Designing a minibinder against a Mesorhizobium ABC-three component protein

How does a small protein grip a surface where greasy leucines lie among lysines and acidic side chains? It has to cover the hydrocarbon while leaving the nearby charges with either partners or water. That is the problem posed by this ABC-three component systems C-terminal domain-containing protein from an unclassified Mesorhizobium.

The target, possibly one domain of the full protein: MSQVAVLIEKLNAQIQSGEQVDSFIDALQMFVDHREDEEIVGLEDKLAYVGRSDEIKSALKKKELFQKKLMALEPFSSAQKIFAIFLSRIHEVFEAHIMHNGQALDRTSVECVVEEKIINPTIAEIDASVGSDHLLITHTLIKGMIFWLADRCWVRWH

The starting binder, 65 residues long: MSKEAVRRIVRRYDKLRPESPEEIREFLEDELAGEPGGEEVLEELEGAIEENDQDEIQYILFSYA

Here is the predicted structure of the unmutated complex.
Amino acid sequence: MSQVAVLIEKLNAQIQSGEQVDSFIDALQMFVDHREDEEIVGLEDKLAYVGRSDEIKSALKKKELFQKKLMALEPFSSAQKIFAIFLSRIHEVFEAHIMHNGQALDRTSVECVVEEKIINPTIAEIDASVGSDHLLITHTLIKGMIFWLADRCWVRWH
Amino acid sequence: MSKEAVRRIVRRYDKLRPESPEEIREFLEDELAGEPGGEEVLEELEGAIEENDQDEIQYILFSYA
């Protein structure tokens, strides 16, 4: 059973029992904290910089959707751990395959990496897990996580 | 309308990703027709469906989940 599948079982138990926490765990708090080491700051400016201004309204809606989901599940430590795992995987994929010193990938190449290394594996893991309905991890929500991280300077397309 | 039904509908919508207003309307009418309160949700979606506003459609559906 995967780590995420175990955490989903624990989440369901926490929801049933009403066991809650009132602050972010350290692993999630790390991503909540804004990084300060980028020249282009903020989701809108990052998208405009790489010629993706047409996505700005959509990206802001998806970011807001994830933010609302995060706040709704924030009382449950297992949900926080699941989100920290997903955010960490997104950051690692962006660092390894997208964030490039010198030459930016074209938009199609970026979207291919995102689909194959982030979205598809995450959906497959959730689909293989019993009782994942409370999380409702969809293609849209995963994109929201990416845009949320970009707004906090954890990822970039350039 | 039950949250579990909405979550099922959102997941199926996300996998199918219908592209035209007709495909979107057909899917949502079929999924919502048997659900208490489904007609009200469909009425709320009507403008977004006609405009093919995928982000607004998903945003509205998520608000019920």

All structures and outcomes here come from computer models, and none from experiment. The binder faces the target with helices 1 and 4. Each trial alters the best design so far, the incumbent, and is judged against it.

Trial 1 makes the change D55N in helix 4. The binder's Asp55 packs against and hydrogen-bonds to the target's Ser58, and forms a salt bridge with its Lys62. Can an amide do that job?

Prediction: Computed binding goes down, and the model cannot place the binder reliably. Asparagine keeps the shape but drops the charge, which suggests that the salt bridge matters.

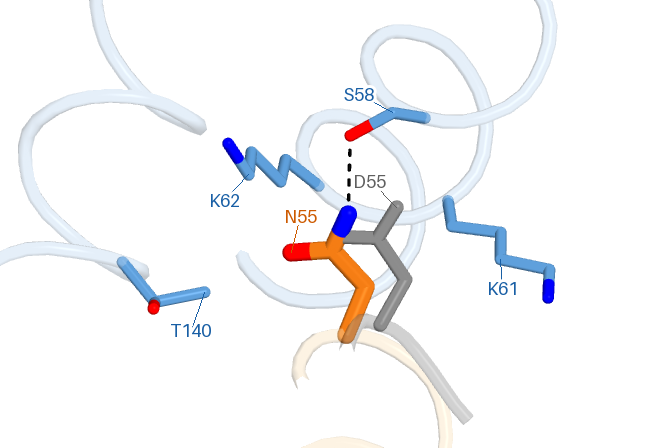
D55N beside the target's Ser58, Lys61 and Lys62, with the old side chain gray, the new one orange and target residues blue. Throughout, dashed lines are the polar contacts of just the one model drawn; some don't hold up in repeat predictions, and the text doesn't count them.

Trial 2 turns to the binder's C-terminal Ala65, which only grazes the target's Leu136. What does a ring do here, in A65Y?

Prediction: Down goes computed binding, with no dependable pose. Tyrosine may be too bulky for this spot.

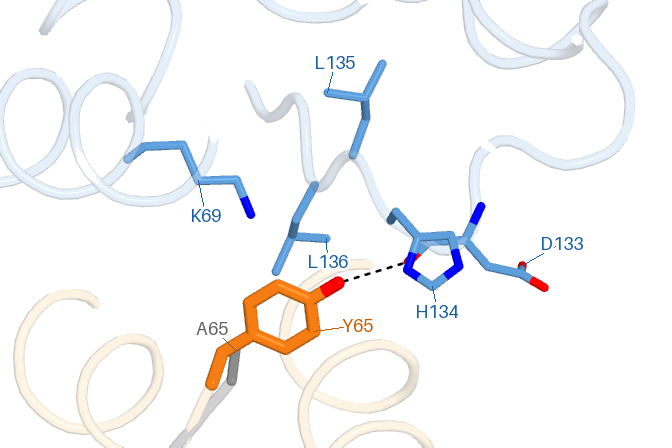
A65Y with the target's Lys69, His134 and Leu136.

In trial 3, D55L trades the aspartate that meets the target's Ser58 and Lys62 for leucine. Can hydrocarbon replace polar contacts?

Prediction: Computed binding falls sharply, and the pose is uncertain. Leucine can neither hydrogen-bond to the serine nor balance the lysine, the likely cost.

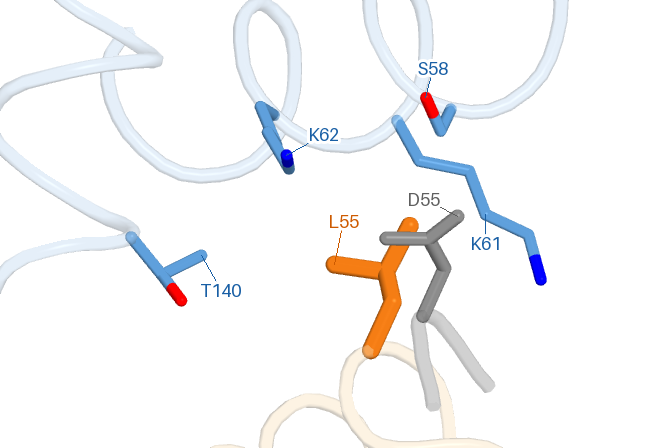
D55L with the target's Ser58, Lys61 and Lys62.

Trial 4 is D55Y. How does a ring with a hydroxyl compare with the carboxylate facing the target's Ser58 and Lys62?

Prediction: Computed binding goes down, again without a settled pose. A hydroxyl is apparently no substitute for a compact negative charge.

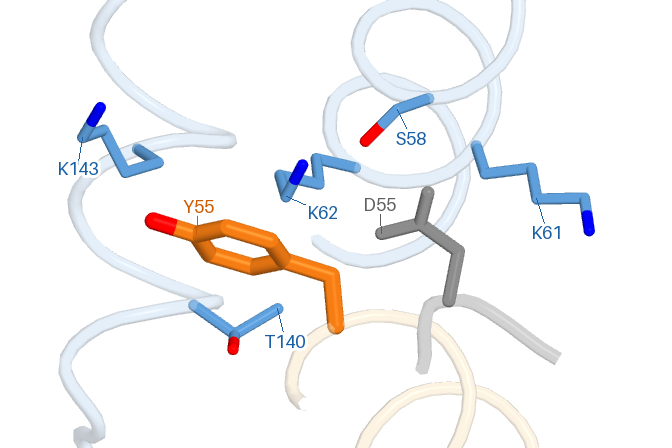
D55Y with the target's Ser58, Lys62 and Lys143.

Trial 5 moves to the loop after helix 1, where the binder's Arg17 brushes the target's Glu115 and His139. What follows from R17Q?

Prediction: Computed binding goes up, and R17Q joins the incumbent. Gln17 brushes only His139. Such faint contacts do not explain the gain, though the arginine seems to have been getting little from the glutamate.

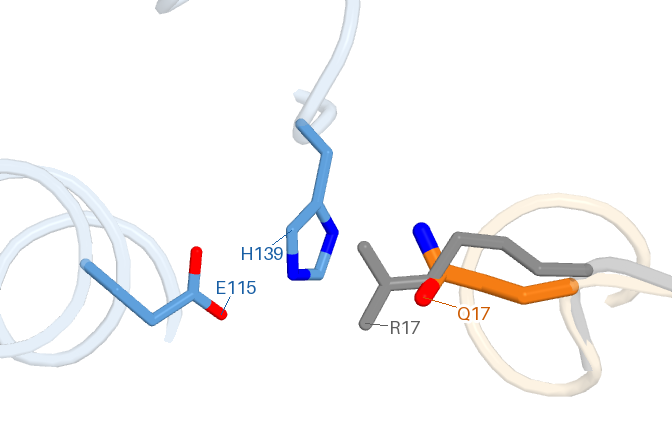
R17Q with the target's Glu115 and His139.

Trial 6 pairs D55P with F62W in helix 4. Asp55 meets the target's Ser58, Lys61 and Lys62, while Phe62 rests on its Leu65 and Leu136. How do proline and a larger ring fare?

Prediction: The pose shifts and computed binding drops. Pro55 packs on the target's Lys61, Lys62, Leu65 and Thr140. Trp62 reaches its Lys69, Ala72, Leu73 and Leu136, and hydrogen-bonds to the His134 backbone. The new contacts apparently fail to repay the lost salt bridges, including those of the binder's Asp55 and Glu56, but neither change can be blamed alone.

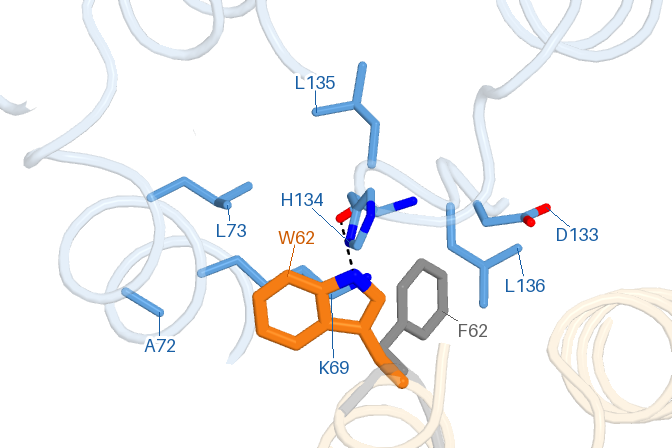
F62W with the target's Lys69, Ala72, Leu73 and Leu136, the old binder laid onto the new pose.

Trial 7 combines D55F and F62L. What if the ring leaves the target's Leu65 and Leu136, and another replaces the acid at its Ser58 and Lys62?

Prediction: There is a large fall in computed binding, and no trustworthy pose. Losing Asp55 is already costly by itself, so the part played by the binder's Leu62 is unknown.

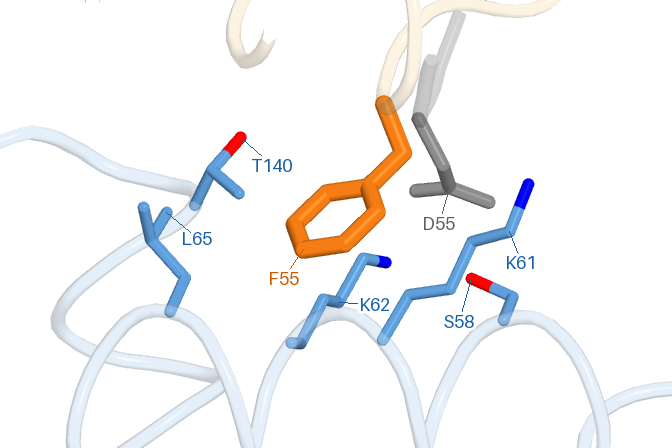
D55F with the target's Ser58, Lys62 and Leu65.

Trial 8 makes V10I and R11N in helix 1. Val10 packs on the target's Leu136, and Arg11 forms a salt bridge with its Asp133. What comes of more hydrocarbon and less charge?

Prediction: Computed binding rises, and both changes are kept. Ile10 still packs on Leu136, while Asn11 lightly touches Asp133, Leu136 and Thr138. Elsewhere, the binder's Asp53 pairs with the target's Lys61. Isoleucine may cover the leucine better, though the credit cannot be divided. The Arg11 bridge, at least, appears dispensable.

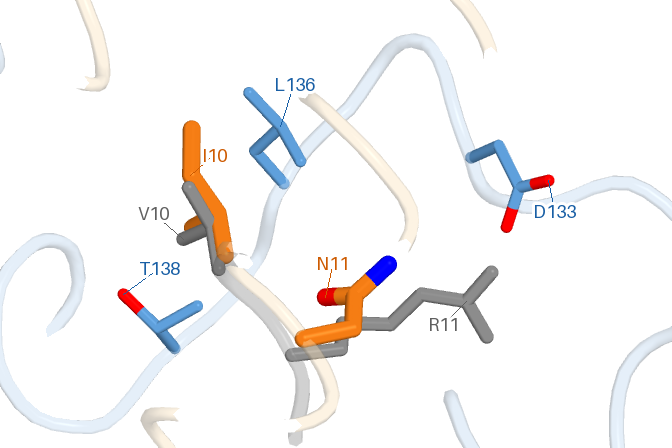
R11N and V10I with the target's Asp133, Leu136 and Thr138.

Trial 9 brings S2P, in the N-terminal loop, and V6A, in helix 1. Neither old residue has a lasting contact with the target. Do they matter?

Prediction: Up goes computed binding, so the incumbent takes both. The new residues make no steady contact either, and the Asp53 bridge disappears, so the interface offers no explanation. Proline near a helix start and alanine within it might steady the binder's fold.

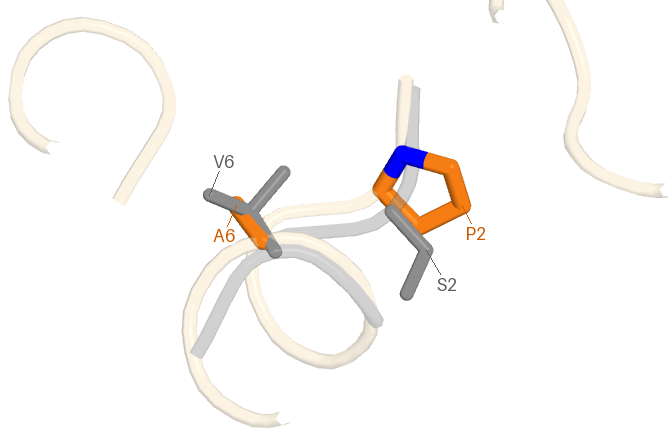
S2P and V6A, with no target residue near enough to draw.

Trial 10 is Y59I in helix 4. Tyr59 hydrogen-bonds to the target's Glu64 and Lys68 and packs on its Glu64 and Leu65. Is packing alone enough?

Prediction: Computed binding declines. Ile59 packs on the target's Lys61 instead, and the binder's Asp53 regains its bridge. Tyrosine's reach and hydroxyl are probably what is missed.

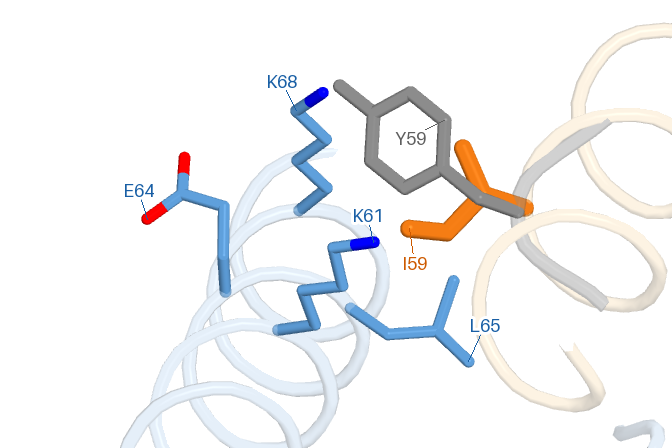
Y59I with the target's Lys61, Glu64, Leu65 and Lys68.

Trial 11 tries A65V. With Ala65 scarcely reaching the target's Leu136, what does a modest enlargement do?

Prediction: It takes computed binding down. Val65 does pack on Leu136, so the contacts leave the loss unexplained. An added contact need not be an improvement.

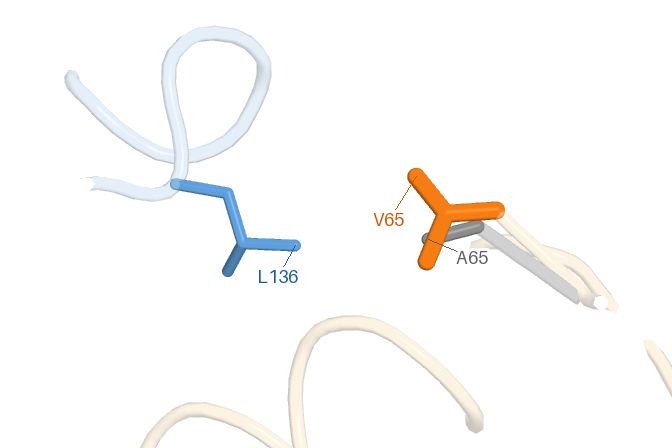
A65V with the target's Leu136.

Trial 12 joins E56I to A65W. Glu56, in helix 4, forms a salt bridge with the target's Lys61, and Ala65 skims its Leu136. How do two hydrophobic replacements behave?

Prediction: Computed binding goes far down, and the binder has no reliable placement. The missing acid, the bulky terminus or both could be responsible.

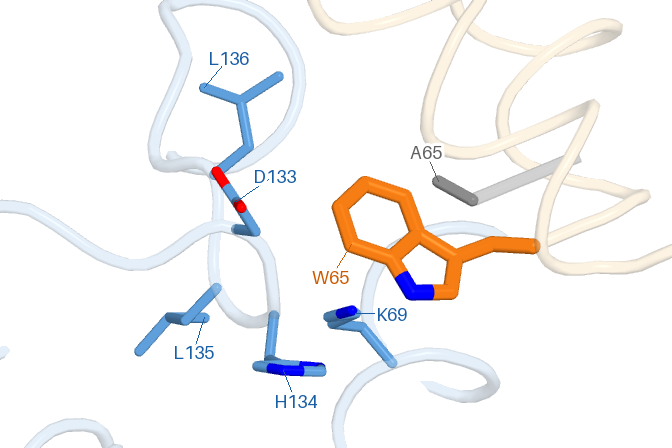
A65W with the target's Lys69, His134 and Leu136.

Trial 13 makes S63A in helix 4, where Ser63 has no regular partner on the target. Does its hydroxyl count?

Prediction: Computed binding goes down. Ala63 has no steady partner either, so the contacts give no reason.

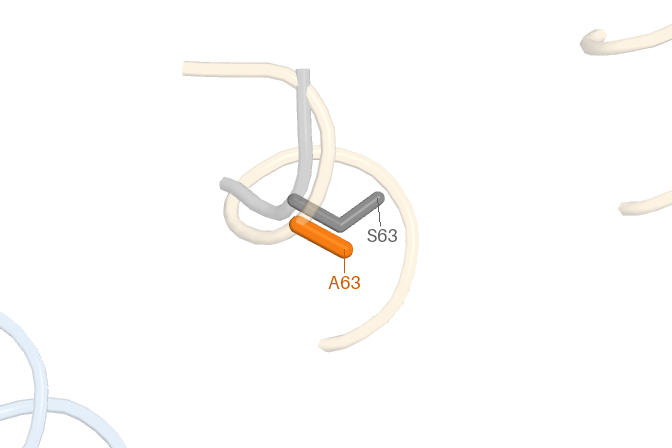
S63A, with no target residue near enough to draw.

Trial 14 is R7I in helix 1. Arg7 packs against the target's Asp133, His134 and Leu136. Can isoleucine serve there?

Prediction: Computed binding climbs, and R7I enters the incumbent. Ile7 packs on the same residues, and the binder's Asn11 now hydrogen-bonds to the Asp133 backbone. The position seems to call for hydrocarbon, which isoleucine supplies without a long, flexible, charged arm.

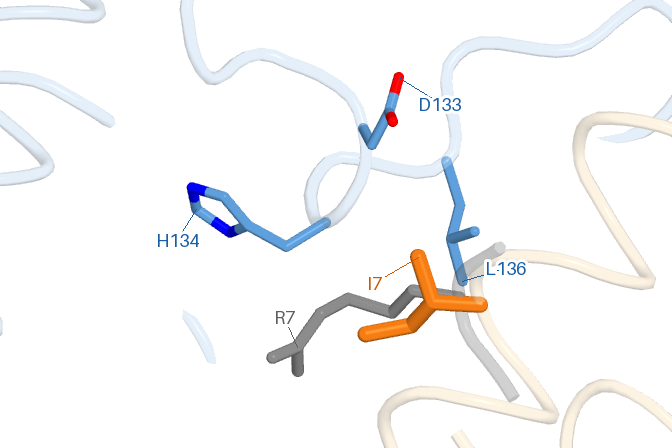
R7I with the target's Asp133, His134 and Leu136.

Trial 15 repeats Y59I, with Tyr59 still bonded to the target's Glu64 and Lys68 and resting on its Leu65. Does the new background alter the answer?

Prediction: Once more, computed binding goes down. Ile59 packs on the target's Lys61 and Leu65, and the binder's Gln58 gains a hydrogen bond to Thr140, but Ile7 loses touch with Asp133. Both isoleucine variants give up tyrosine's hydrogen bonds, the likeliest common cause.

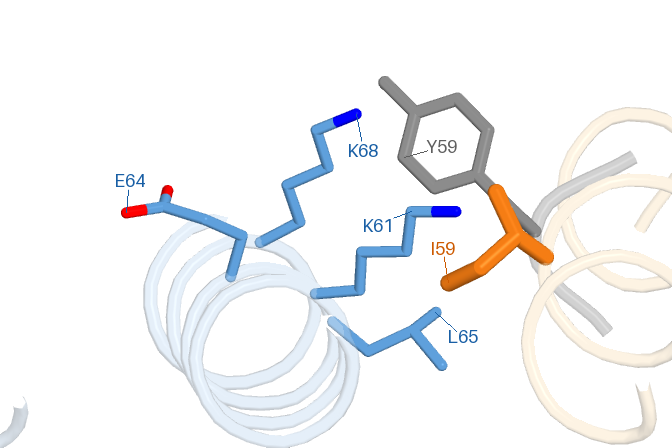
Y59I with the target's Lys61, Glu64, Leu65 and Lys68.

Trial 16 combines I7T and D55N. Ile7 lies on the target's Asp133, His134 and Leu136, and Asp55 holds its Ser58 and Lys62. What happens when both helices change?

Prediction: Computed binding drops steeply, and no clear pose emerges. D55N alone unsettled the pose in trial 1. Threonine may add to the loss by offering less hydrocarbon, but it is not tested separately.

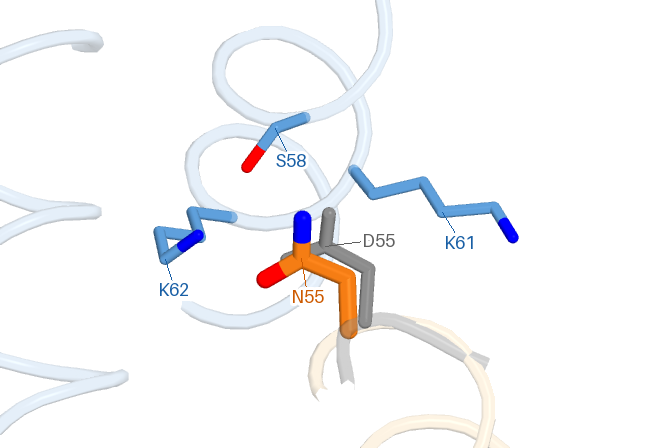
D55N with the target's Ser58, Lys61 and Lys62, the variant laid onto the earlier design's pose.

Trial 17 makes I7R and R8E in helix 1. Ile7 covers the target's Asp133, His134 and Leu136, while Arg8 has no stable contact. How does this arrangement of charges do?

Prediction: Computed binding goes a long way down. Arg7 packs on His134 and Leu136 only, Glu8 finds no partner, and Asn11 loses its backbone hydrogen bond. Undoing trial 14 plausibly explains part of this, while the share of R8E is unknown.

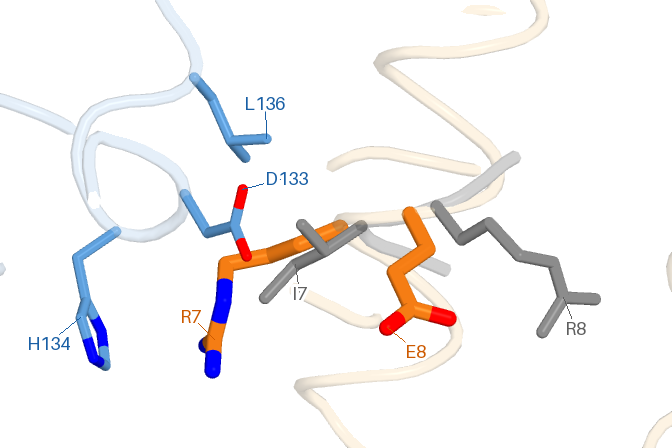
I7R and R8E with the target's Asp133, His134 and Leu136.

Trial 18 pairs F62I with A65S. Phe62 spans the target's Leu65 and Leu136, and Ala65 just reaches the latter. Will a branched side chain and a small polar one do?

Prediction: The loss in computed binding is large, and the pose is undetermined. Isoleucine may span the leucines less well than a ring, though the serine could also contribute.

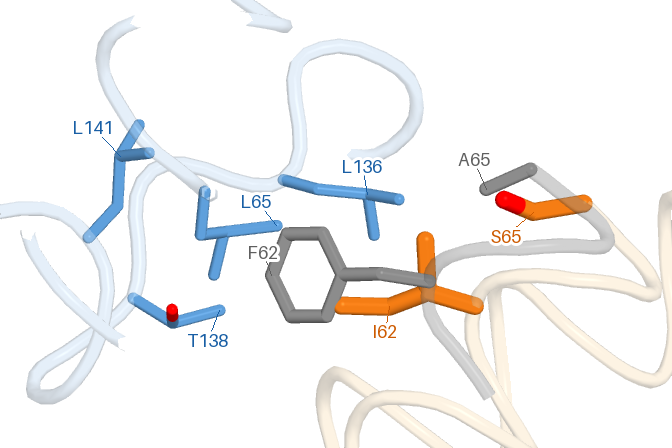
F62I and A65S with the target's Leu65, Leu136, Thr138 and Leu141.

The best design is therefore the one from trial 14, carrying S2P, V6A, R7I, V10I, R11N and R17Q. Its computed binding is far above that of the start, and its interface is modelled with confidence.

Its sequence: MPKEAAIRIINRYDKLQPESPEEIREFLEDELAGEPGGEEVLEELEGAIEENDQDEIQYILFSYA

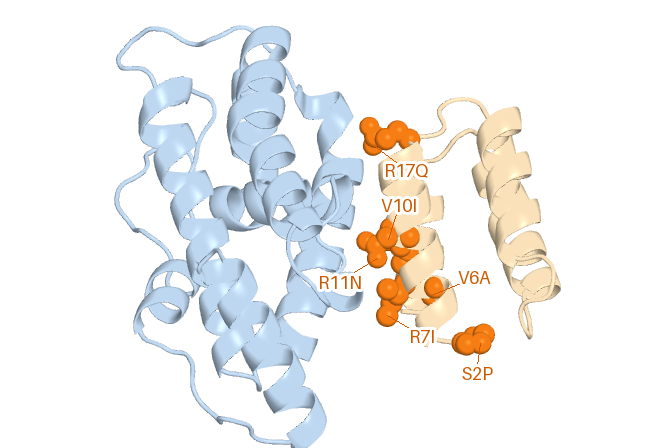
The final complex, with the target pale blue, the binder pale orange and side chains that differ from the start as orange spheres.

So what does this target want? The predictions favor hydrophobic cover for its Leu136, supplied by the binder's Ile7, Ile10 and Phe62, the last also reaching the target's Leu65. Among the polar contacts, they favor a compact acid at binder position 55 for the target's Ser58 and Lys62, and tyrosine at 59 for its Glu64 and Lys68.

Other modelled contacts are less well tested. The binder's Glu56 and Lys15 pair with the target's Lys61 and Asp127, Asn11 bonds to the Asp133 backbone, Asp14 and Gln17 meet His139, and Gln58 packs on Thr140.

On the binder, the predictions argue against removing the charge at 55, putting isoleucine at 59, enlarging Ala65, swapping Ser63 for alanine, or restoring arginine at 7 or 17. They also lean toward keeping Phe62, although it is only ever replaced alongside another change.